Mutating a minibinder against a Metallosphaera GINS protein

The target is a GINS subunit domain-containing protein from Metallosphaera.

Target sequence: MINVRYRALKRLMRTRKKKVEVLDDILSIDLGLEEVRLTKGNQQELPIWLIDILESEGYVTQSTVSREEISKYLYQEKQNLTVPASLVQIPWDFYNRTRNTLVKLSSSIDPRDIENVKRISYMVNEITRIRLRKIVQLASLNISDQNLINRMTPEENLVFQDLRRSLSILTGENDGNSTN

Starting binder sequence: MKLSKIQKKIEEYNKELDNFLDDLLDEYDTKEEKIEALKEAKEVMFFVAGDDEELNEKIEKYFSTRKSVKKLLKDN

Backbone model:
């Protein structure tokens, strides 16, 4: 049922709210069970699924992840490659934002944007590989330190919890860090 | 018109959300598999919602009001 869990995760993640800047007025948007008003110049909290729709029509703008920001995360992750407790805090929507950035750049005809797709893809893949190794190590150590777990994105945390549970069956651990 | 485009996309999203559980149940053959799939989906949705009380209530209503889910759980 792992496929079910990831489908449910993806469905619910889009209902989480984030702050966006409103670029143009809309007096009323009918969401079915509620209405939303957009007022130009405001920052408003809206669900991601609605943000994607509104941004495509120019009514809101949300922050993207710059190549410089991604490079900083990669640099930080590399400082202690083999120390799982060195997992870096990244935005909860990091993987969503990087995917959106790559999609936007990939539809450009500018050669500099095409080159940036390659560089960003490489850096995101490196970040993912390093973080996954640290997360697997934390799971095998049966770590329950909430400060470390909170550094994971929801996607990573779901994988971590599932993996930790599976591995703890083999080790017979109840809680905490008891393996080496 | 941009607003009518927005409303159409919102309606499409709501329809996809309404169909999610029905489509999930249709992928499995046995009652036991369907119940397990519902438990997995519900567990993850509450996990993502965390302490968001409003979202937790919406998730509970979503699962409790679906006709196909009621039929499945009622059938002994």
């Amino acid at each position: 049922m792992i496929n079910v869990r990831y489908r449910a995760l993806k469905r619910l993640m889009r209902t989480r709210k984030k702050k966006v800047e409103v670029l143009d007025d809309i007096l009323s948007i009918d969401l079915g069970l509620e209405e939303v008003r957009l007022t130009k110049g405001n920052q408003q909290e809206l669900p991601i699924w609605l943000i994607d729709i509104l941004e495509s029509e120019g009514y809101v703008t949300q922050s993207t992840v710059s190549r410089e920001e991604i490079s900083k995360y990669l640099y930080q992750e590399k400082q202690n490659l083999t120390v799982p407790a060195s997992l870096v805090q990244i935005p909860w929507d990091f993987y969503n934002r990087t995917r959106n950035t790559l999609v936007k750049l990939s539809s450009s005809i500018d050669p500099r944007d095409i080159e940036n797709v390659k560089r960003i893809s490489y850096m995101v893949n490196e970040i993912t590989r390093i973080r996954l190794r640290k997360i697997v190590q934390l799971a095998s150590l049966n770590i329950s330190d909430q400060n470390l777990i909170n550094r994971m994105t929801p996607e990573e945390n779901l994988v971590f919890q599932d993996l930790r549970r599976s591995l703890s069956i083999l080790t017979g651990e109840n809680d905490g860090n008891s393996t080496n | 018109m941009k607003l009518s485009k927005i409303q159409k996309k919102i309606e499409e999203y709501n329809k996809e959300l309404d169909n999610f559980l029905d489509d999930l149940l249709d992928e499995y053959d046995t009652k036991e598999e369907k119940i397990e799939a519902l438990k997995e989906a519900k567990e993850v949705m509450f996990f993502v919602a965390g302490d968001d009380e409003e979202l937790n209530e919406k998730i509970e209503k979503y699962f409790s009001t679906r006709k196909s889910v009621k039929k499945l759980l009622k059938d002994n």

All structures and effects here are computed rather than measured, with each outcome drawn from comparing predicted interfaces.

Q: In the binder, loop residue K2 contacts target E57 and Y59, F20 in helix 1 rests on target R7, and E43 in helix 2 forms a salt bridge with target R5. What do K2Q, F20M and E43R do?

A: The modelled interaction gets much weaker, and the mutant cannot be placed reliably. Repulsion between the new arginine and target R5 is plausible, though any of the mutations could contribute.

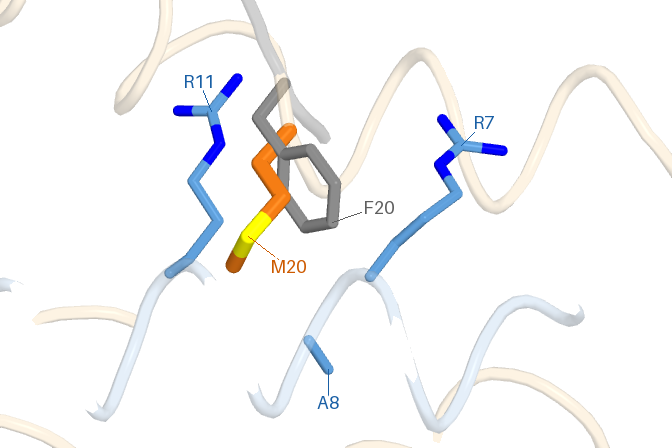
F20M near target R7, A8 and R11, with the old side chain gray, the new one orange and target residues blue. Throughout, dashed lines are the polar contacts of just the one model drawn; the text follows the consensus of the predictions, so the two can differ.

Q: What if the binder's partners for target R7 and R5 change through F20E and E43Y instead?

A: Again the modelled interaction is far weaker, with no dependable structure. Glutamate might suit target R7, but losing both the phenylalanine's packing and a salt bridge probably outweighs any benefit.

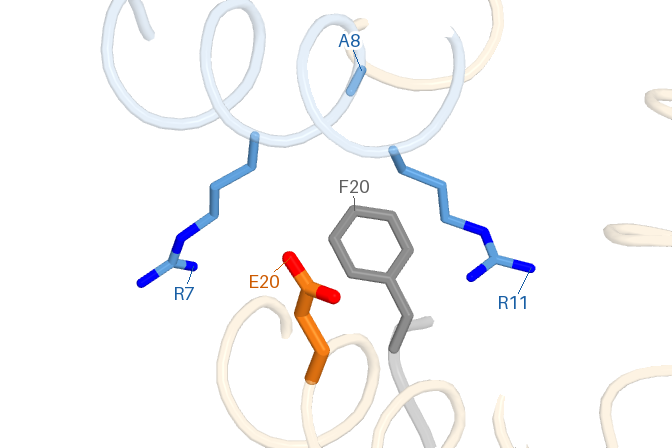
F20E beside target R7, A8 and R11.

Q: Binder Q7 in helix 1 hydrogen-bonds to the backbone of target D30, and the binder's loop residue Y28 covers target M1 and V4. How does a mutant with Q7H and Y28I fare?

A: It weakens the modelled interaction. Histidine keeps the hydrogen bond, but isoleucine makes no lasting contact, and binder E36, A37 and E40 lose target M1. That makes Y28I the likelier cause.

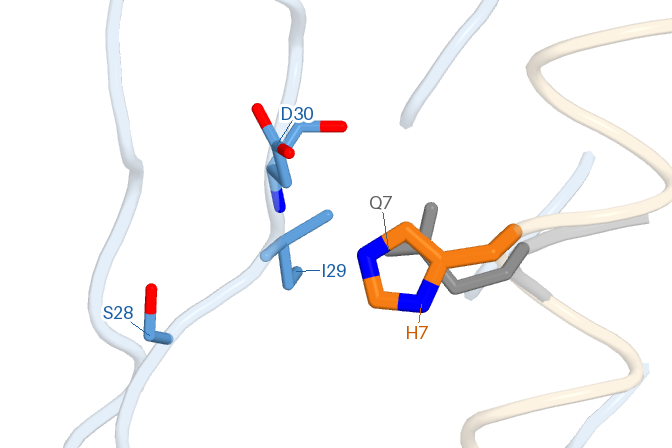
Q7H with target S28, I29 and D30.

Q: Binder Y13 in helix 1 lies against target W49. What follows from Y13H?

A: The modelled interaction stays about the same. Histidine still meets the tryptophan, so a smaller ring seems sufficient. The starting design remains the parent sequence.

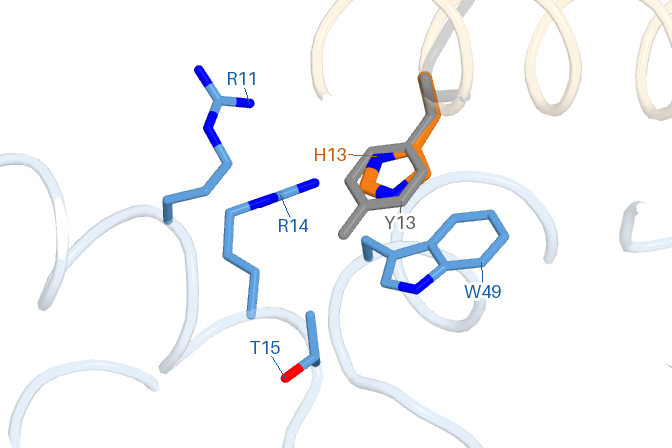
Y13H among target R11, R14, T15 and W49.

Q: Y28E replaces the binder's ring over target M1 and V4, while E43D shortens the acid paired with target R5. What happens?

A: A large weakening of the modelled interaction follows. Binder E28 finds no stable partner, D43 only grazes target R5, and binder E27 loses its salt bridge to target R7. Reach may matter as well as charge, although the lost ring could also be responsible.

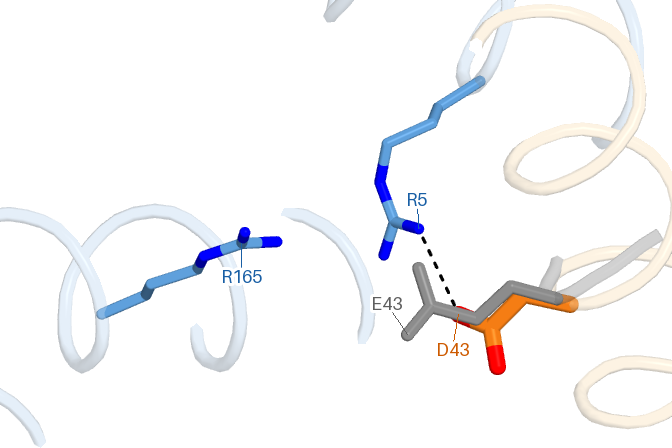
E43D with target R5 and R165.

Q: In binder helix 1, I6 nestles among target I53, L54, E57 and Y59, and E16 brushes target R11. What comes of I6K and E16V, together with K2R beside target E57 and Y59?

A: The modelled interaction gets weaker. Binder K6 gains a salt bridge to target E57 but leaves target I53 and L54, and neither other new residue holds a contact. An exposed charge pair may be poor compensation for hydrophobic packing.

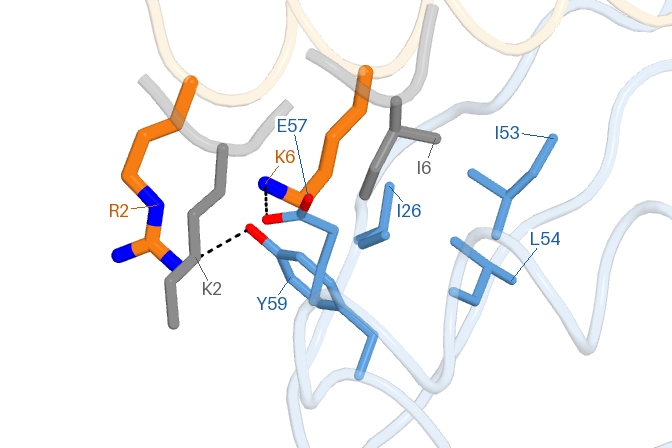
I6K and K2R near target I26, I53, L54, E57 and Y59.

Q: Binder N14 in helix 1 hydrogen-bonds to the backbone of target L31. In helix 2, binder A41 skims target V4 and A8, and E43 pairs with target R5. What do N14G, A41E and E43L produce?

A: They produce a much weaker modelled interaction and no trustworthy arrangement. Likely costs include two lost polar contacts, a helix-loosening glycine and a charge facing nonpolar side chains.

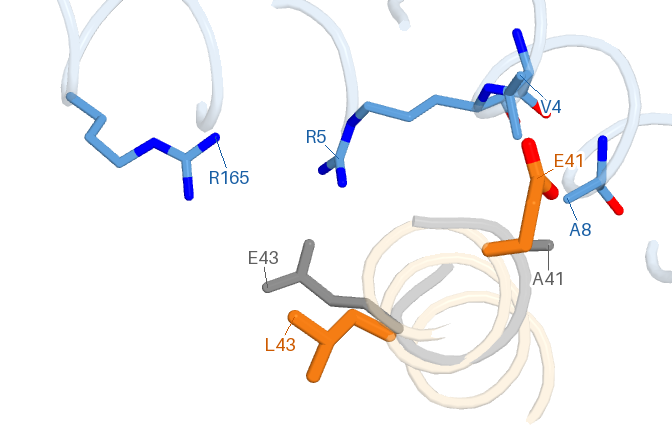
A41E and E43L, overlaid on the parent's pose, with target V4, R5, A8 and R165.

Q: In binder helix 1, E16 lies near target R11 and E27 bridges to target R7. What is the effect of E16K and E27K, plus K2M next to target E57 and Y59?

A: Together they weaken the modelled interaction. Methionine keeps both neighbours but lacks the lysine's hydrogen bond to the target backbone, and binder K16 remains marginal. Binder K27 puts a positive charge beside target R7, probably turning attraction into repulsion.

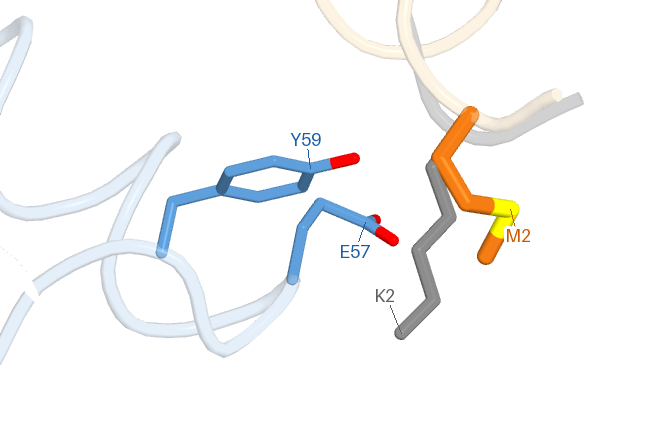
K2M beside target E57 and Y59.

Q: N14Q lengthens the binder amide that bonds to the backbone of target L31. How does this mutant compare?

A: The modelled interaction gets stronger, and this becomes the parent sequence. Glutamine keeps the hydrogen bond and adds packing against target L31 and W49. Binder L17 also gains contact with target W49 and a backbone hydrogen bond to target R11. The extra carbon apparently seats the middle of helix 1 better, despite some contacts lost near its start.

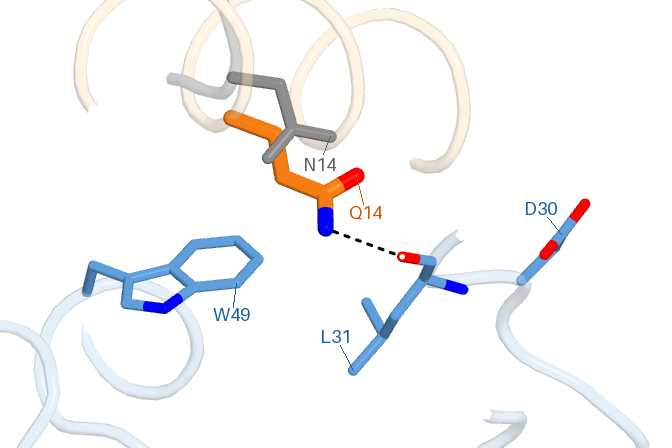
N14Q with target D30, L31 and W49.

Q: Binder M45 in helix 2 sits against target A8, R11 and L12, whereas the binder's loop residue D51 has no regular partner. What do M45F and D51N change?

A: The modelled interaction is essentially unchanged, so neither is kept. Phenylalanine meets the same residues and asparagine stays free. Binder L55 and I59 in helix 3 lose target L12, perhaps offsetting any gain from the ring.

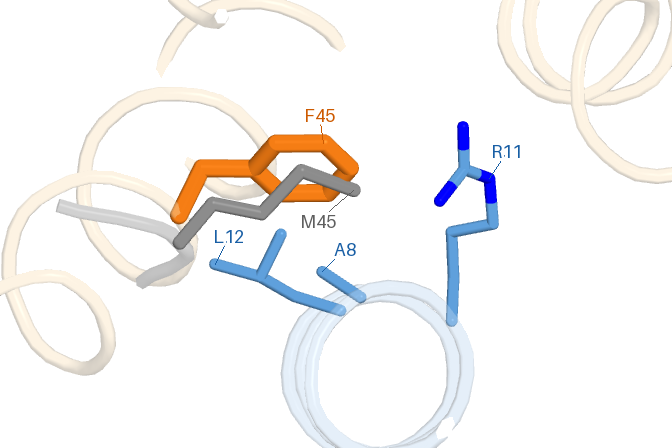
M45F against target A8, R11 and L12.

Q: Binder L17 contacts target R11 and W49, binder E43 now pairs with target R5 and R165, and binder L55 touches target L12. What about L17I, E43Q and L55E?

A: This mutant's modelled interaction is far weaker. Isoleucine retains only the packing on target R11, glutamine forms neither salt bridge, and glutamate leaves target L12. Losses across all three helices probably add up.

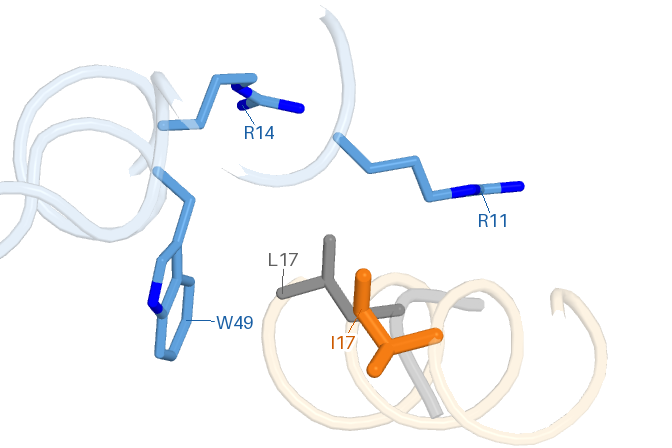
L17I near target R11, R14 and W49.

Q: Binder F47 in helix 2 leans on target N157 and Q161. What does F47L do alone?

A: It makes the modelled interaction weaker. Leucine touches target N157 and L158 but misses Q161, while distant binder L17 loses its hydrogen bond and its contact with target W49. The smaller side chain may shift how the whole binder sits.

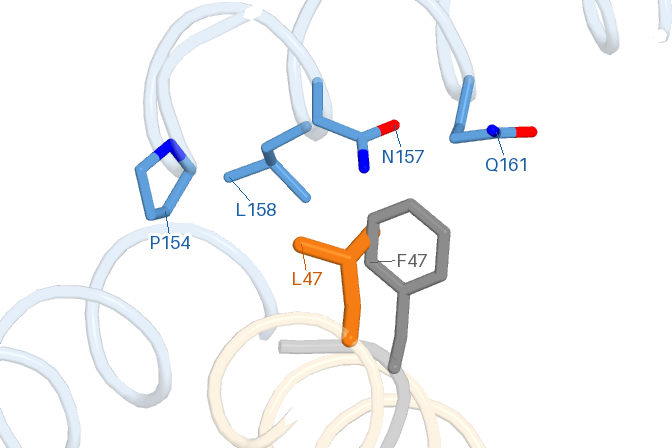
F47L among target P154, N157, L158 and Q161.

Q: Binder Q7 bonds to the backbone of target D30, and binder V44 in helix 2 fits among target R5, A8, L9 and L158. What results from Q7L and V44N?

A: The modelled interaction weakens sharply, leaving the binder's position uncertain. Leucine's side chain cannot hydrogen-bond, and asparagine probably suits the largely nonpolar pocket poorly.

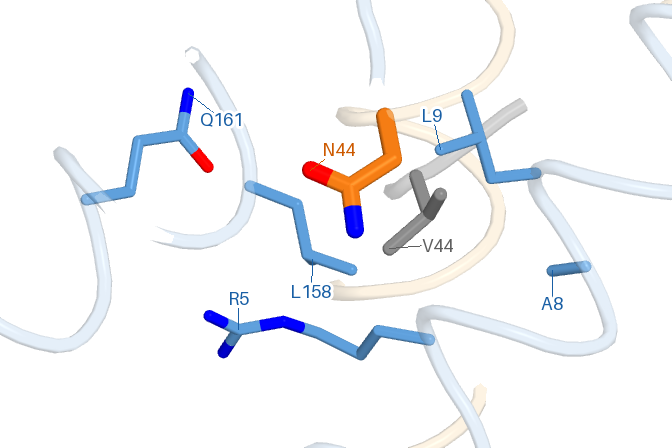
V44N with target R5, A8, L9, L158 and Q161.

Q: Binder A37 in helix 2 makes only glancing contact with target M1 and V4. What happens with A37Y?

A: The result is a much weaker modelled interaction. Tyrosine does pack against both residues, but binder Q14 loses its packing on target L31, and binder L17 loses target W49 and its hydrogen bond to target R11. The bulky ring may lever helix 1 out of place.

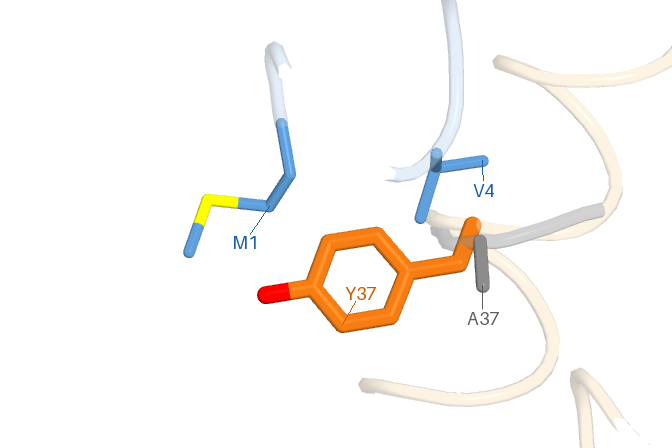
A37Y beside target M1 and V4.

Q: Binder K2 now has no lasting partner, M45 meets target A8, R11 and L12, and binder F47 meets target N157 and Q161. How do K2F, M45F and F47L combine?

A: The modelled interaction holds roughly level, and the parent sequence stays. Binder F2 hardly reaches target Y59, F45 covers target A8 and L12, and binder L47 contacts target N157, L158 and Q161. The cost of F47L seems to depend on the accompanying residues.

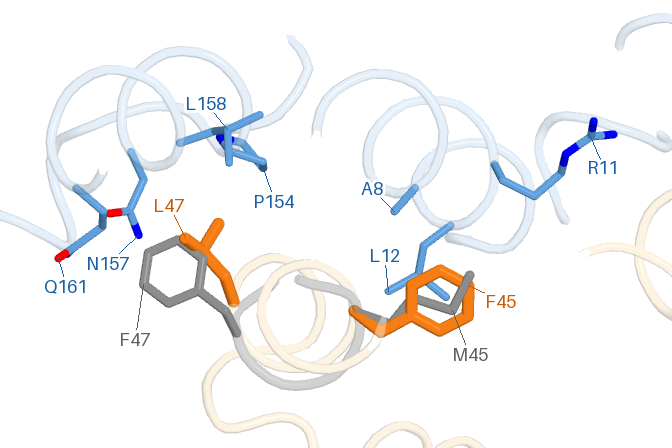
F47L and M45F with target A8, R11, L12, P154, N157, L158 and Q161.

Q: Binder Y13 rests on target W49, V44 occupies the pocket of target R5, A8, L9 and L158, and binder M45 touches target A8, R11 and L12. What do Y13E, V44T and M45F do?

A: They strengthen the modelled interaction, and all three enter the parent sequence. Glutamate forms a salt bridge with target R14 while touching target W49 and I53. Threonine, shaped like valine, keeps the pocket contacts except target L158, and phenylalanine keeps methionine's partners. Binder E43 loses its bridge to target R5. The new charge pair is a plausible source of the gain, but no mutant isolates it.

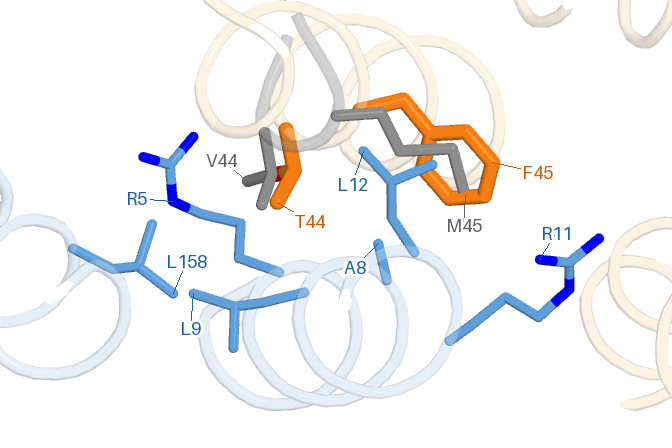
V44T and M45F near target R5, A8, L9, R11, L12 and L158.

Q: In helix 2, binder F47 now contacts target N157, L158 and Q161, and binder V48 contacts target L9, L12 and M13. What follows from F47L and V48G?

A: The modelled interaction grows stronger, so both are kept. Leucine lies against target P154, N157 and L158, glycine's backbone hydrogen-bonds to target R16, and binder L55 gains contact with that arginine. Removing the valine may let the arginine approach, although V48G is never tested alone.

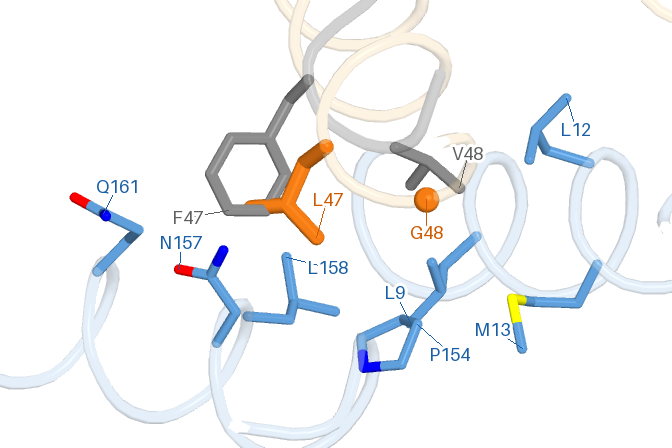
F47L and V48G with target L9, L12, M13, P154, N157, L158 and Q161.

This last mutant is the best overall, carrying Y13E, N14Q, V44T, M45F, F47L and V48G. Its interface is predicted with confidence, and its modelled interaction is far stronger than the starting design's.

Final binder sequence: MKLSKIQKKIEEEQKELDNFLDDLLDEYDTKEEKIEALKEAKETFFLGAGDDEELNEKIEKYFSTRKSVKKLLKDN

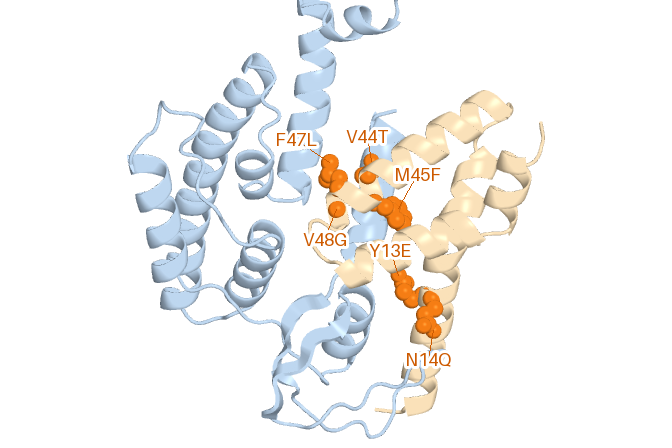
The final complex, with the target pale blue, the binder pale orange and side chains that differ from the start as orange spheres.

Along binder helix 1, the predictions favor hydrophobic residues at 6, 10, 17 and 20, facing target Y59, L50, W49 and the stems of target R11 and R7. They also favor hydrogen bonding from position 7 and a glutamine at 14, which reach the backbone of target D30 and L31. Of the retained mutations, only N14Q shows a benefit on its own. Glutamates at binder 13, 27, 40 and 43 complement target arginines R14, R7, R5 and R165.

Around binder helix 2, the predictions favor tyrosine at loop position 28 over target M1, a small residue at 37, valine or threonine at 44, and methionine or phenylalanine at 45. Leucine at 47 is favored alongside glycine at 48, but not alone. The predictions argue against bulk at 37 and, less directly, against lysine at 6 or 27 and asparagine at 44. Every mutant that replaces binder E43 has a far weaker modelled interaction, so that glutamate looks worth keeping, although it never changes by itself.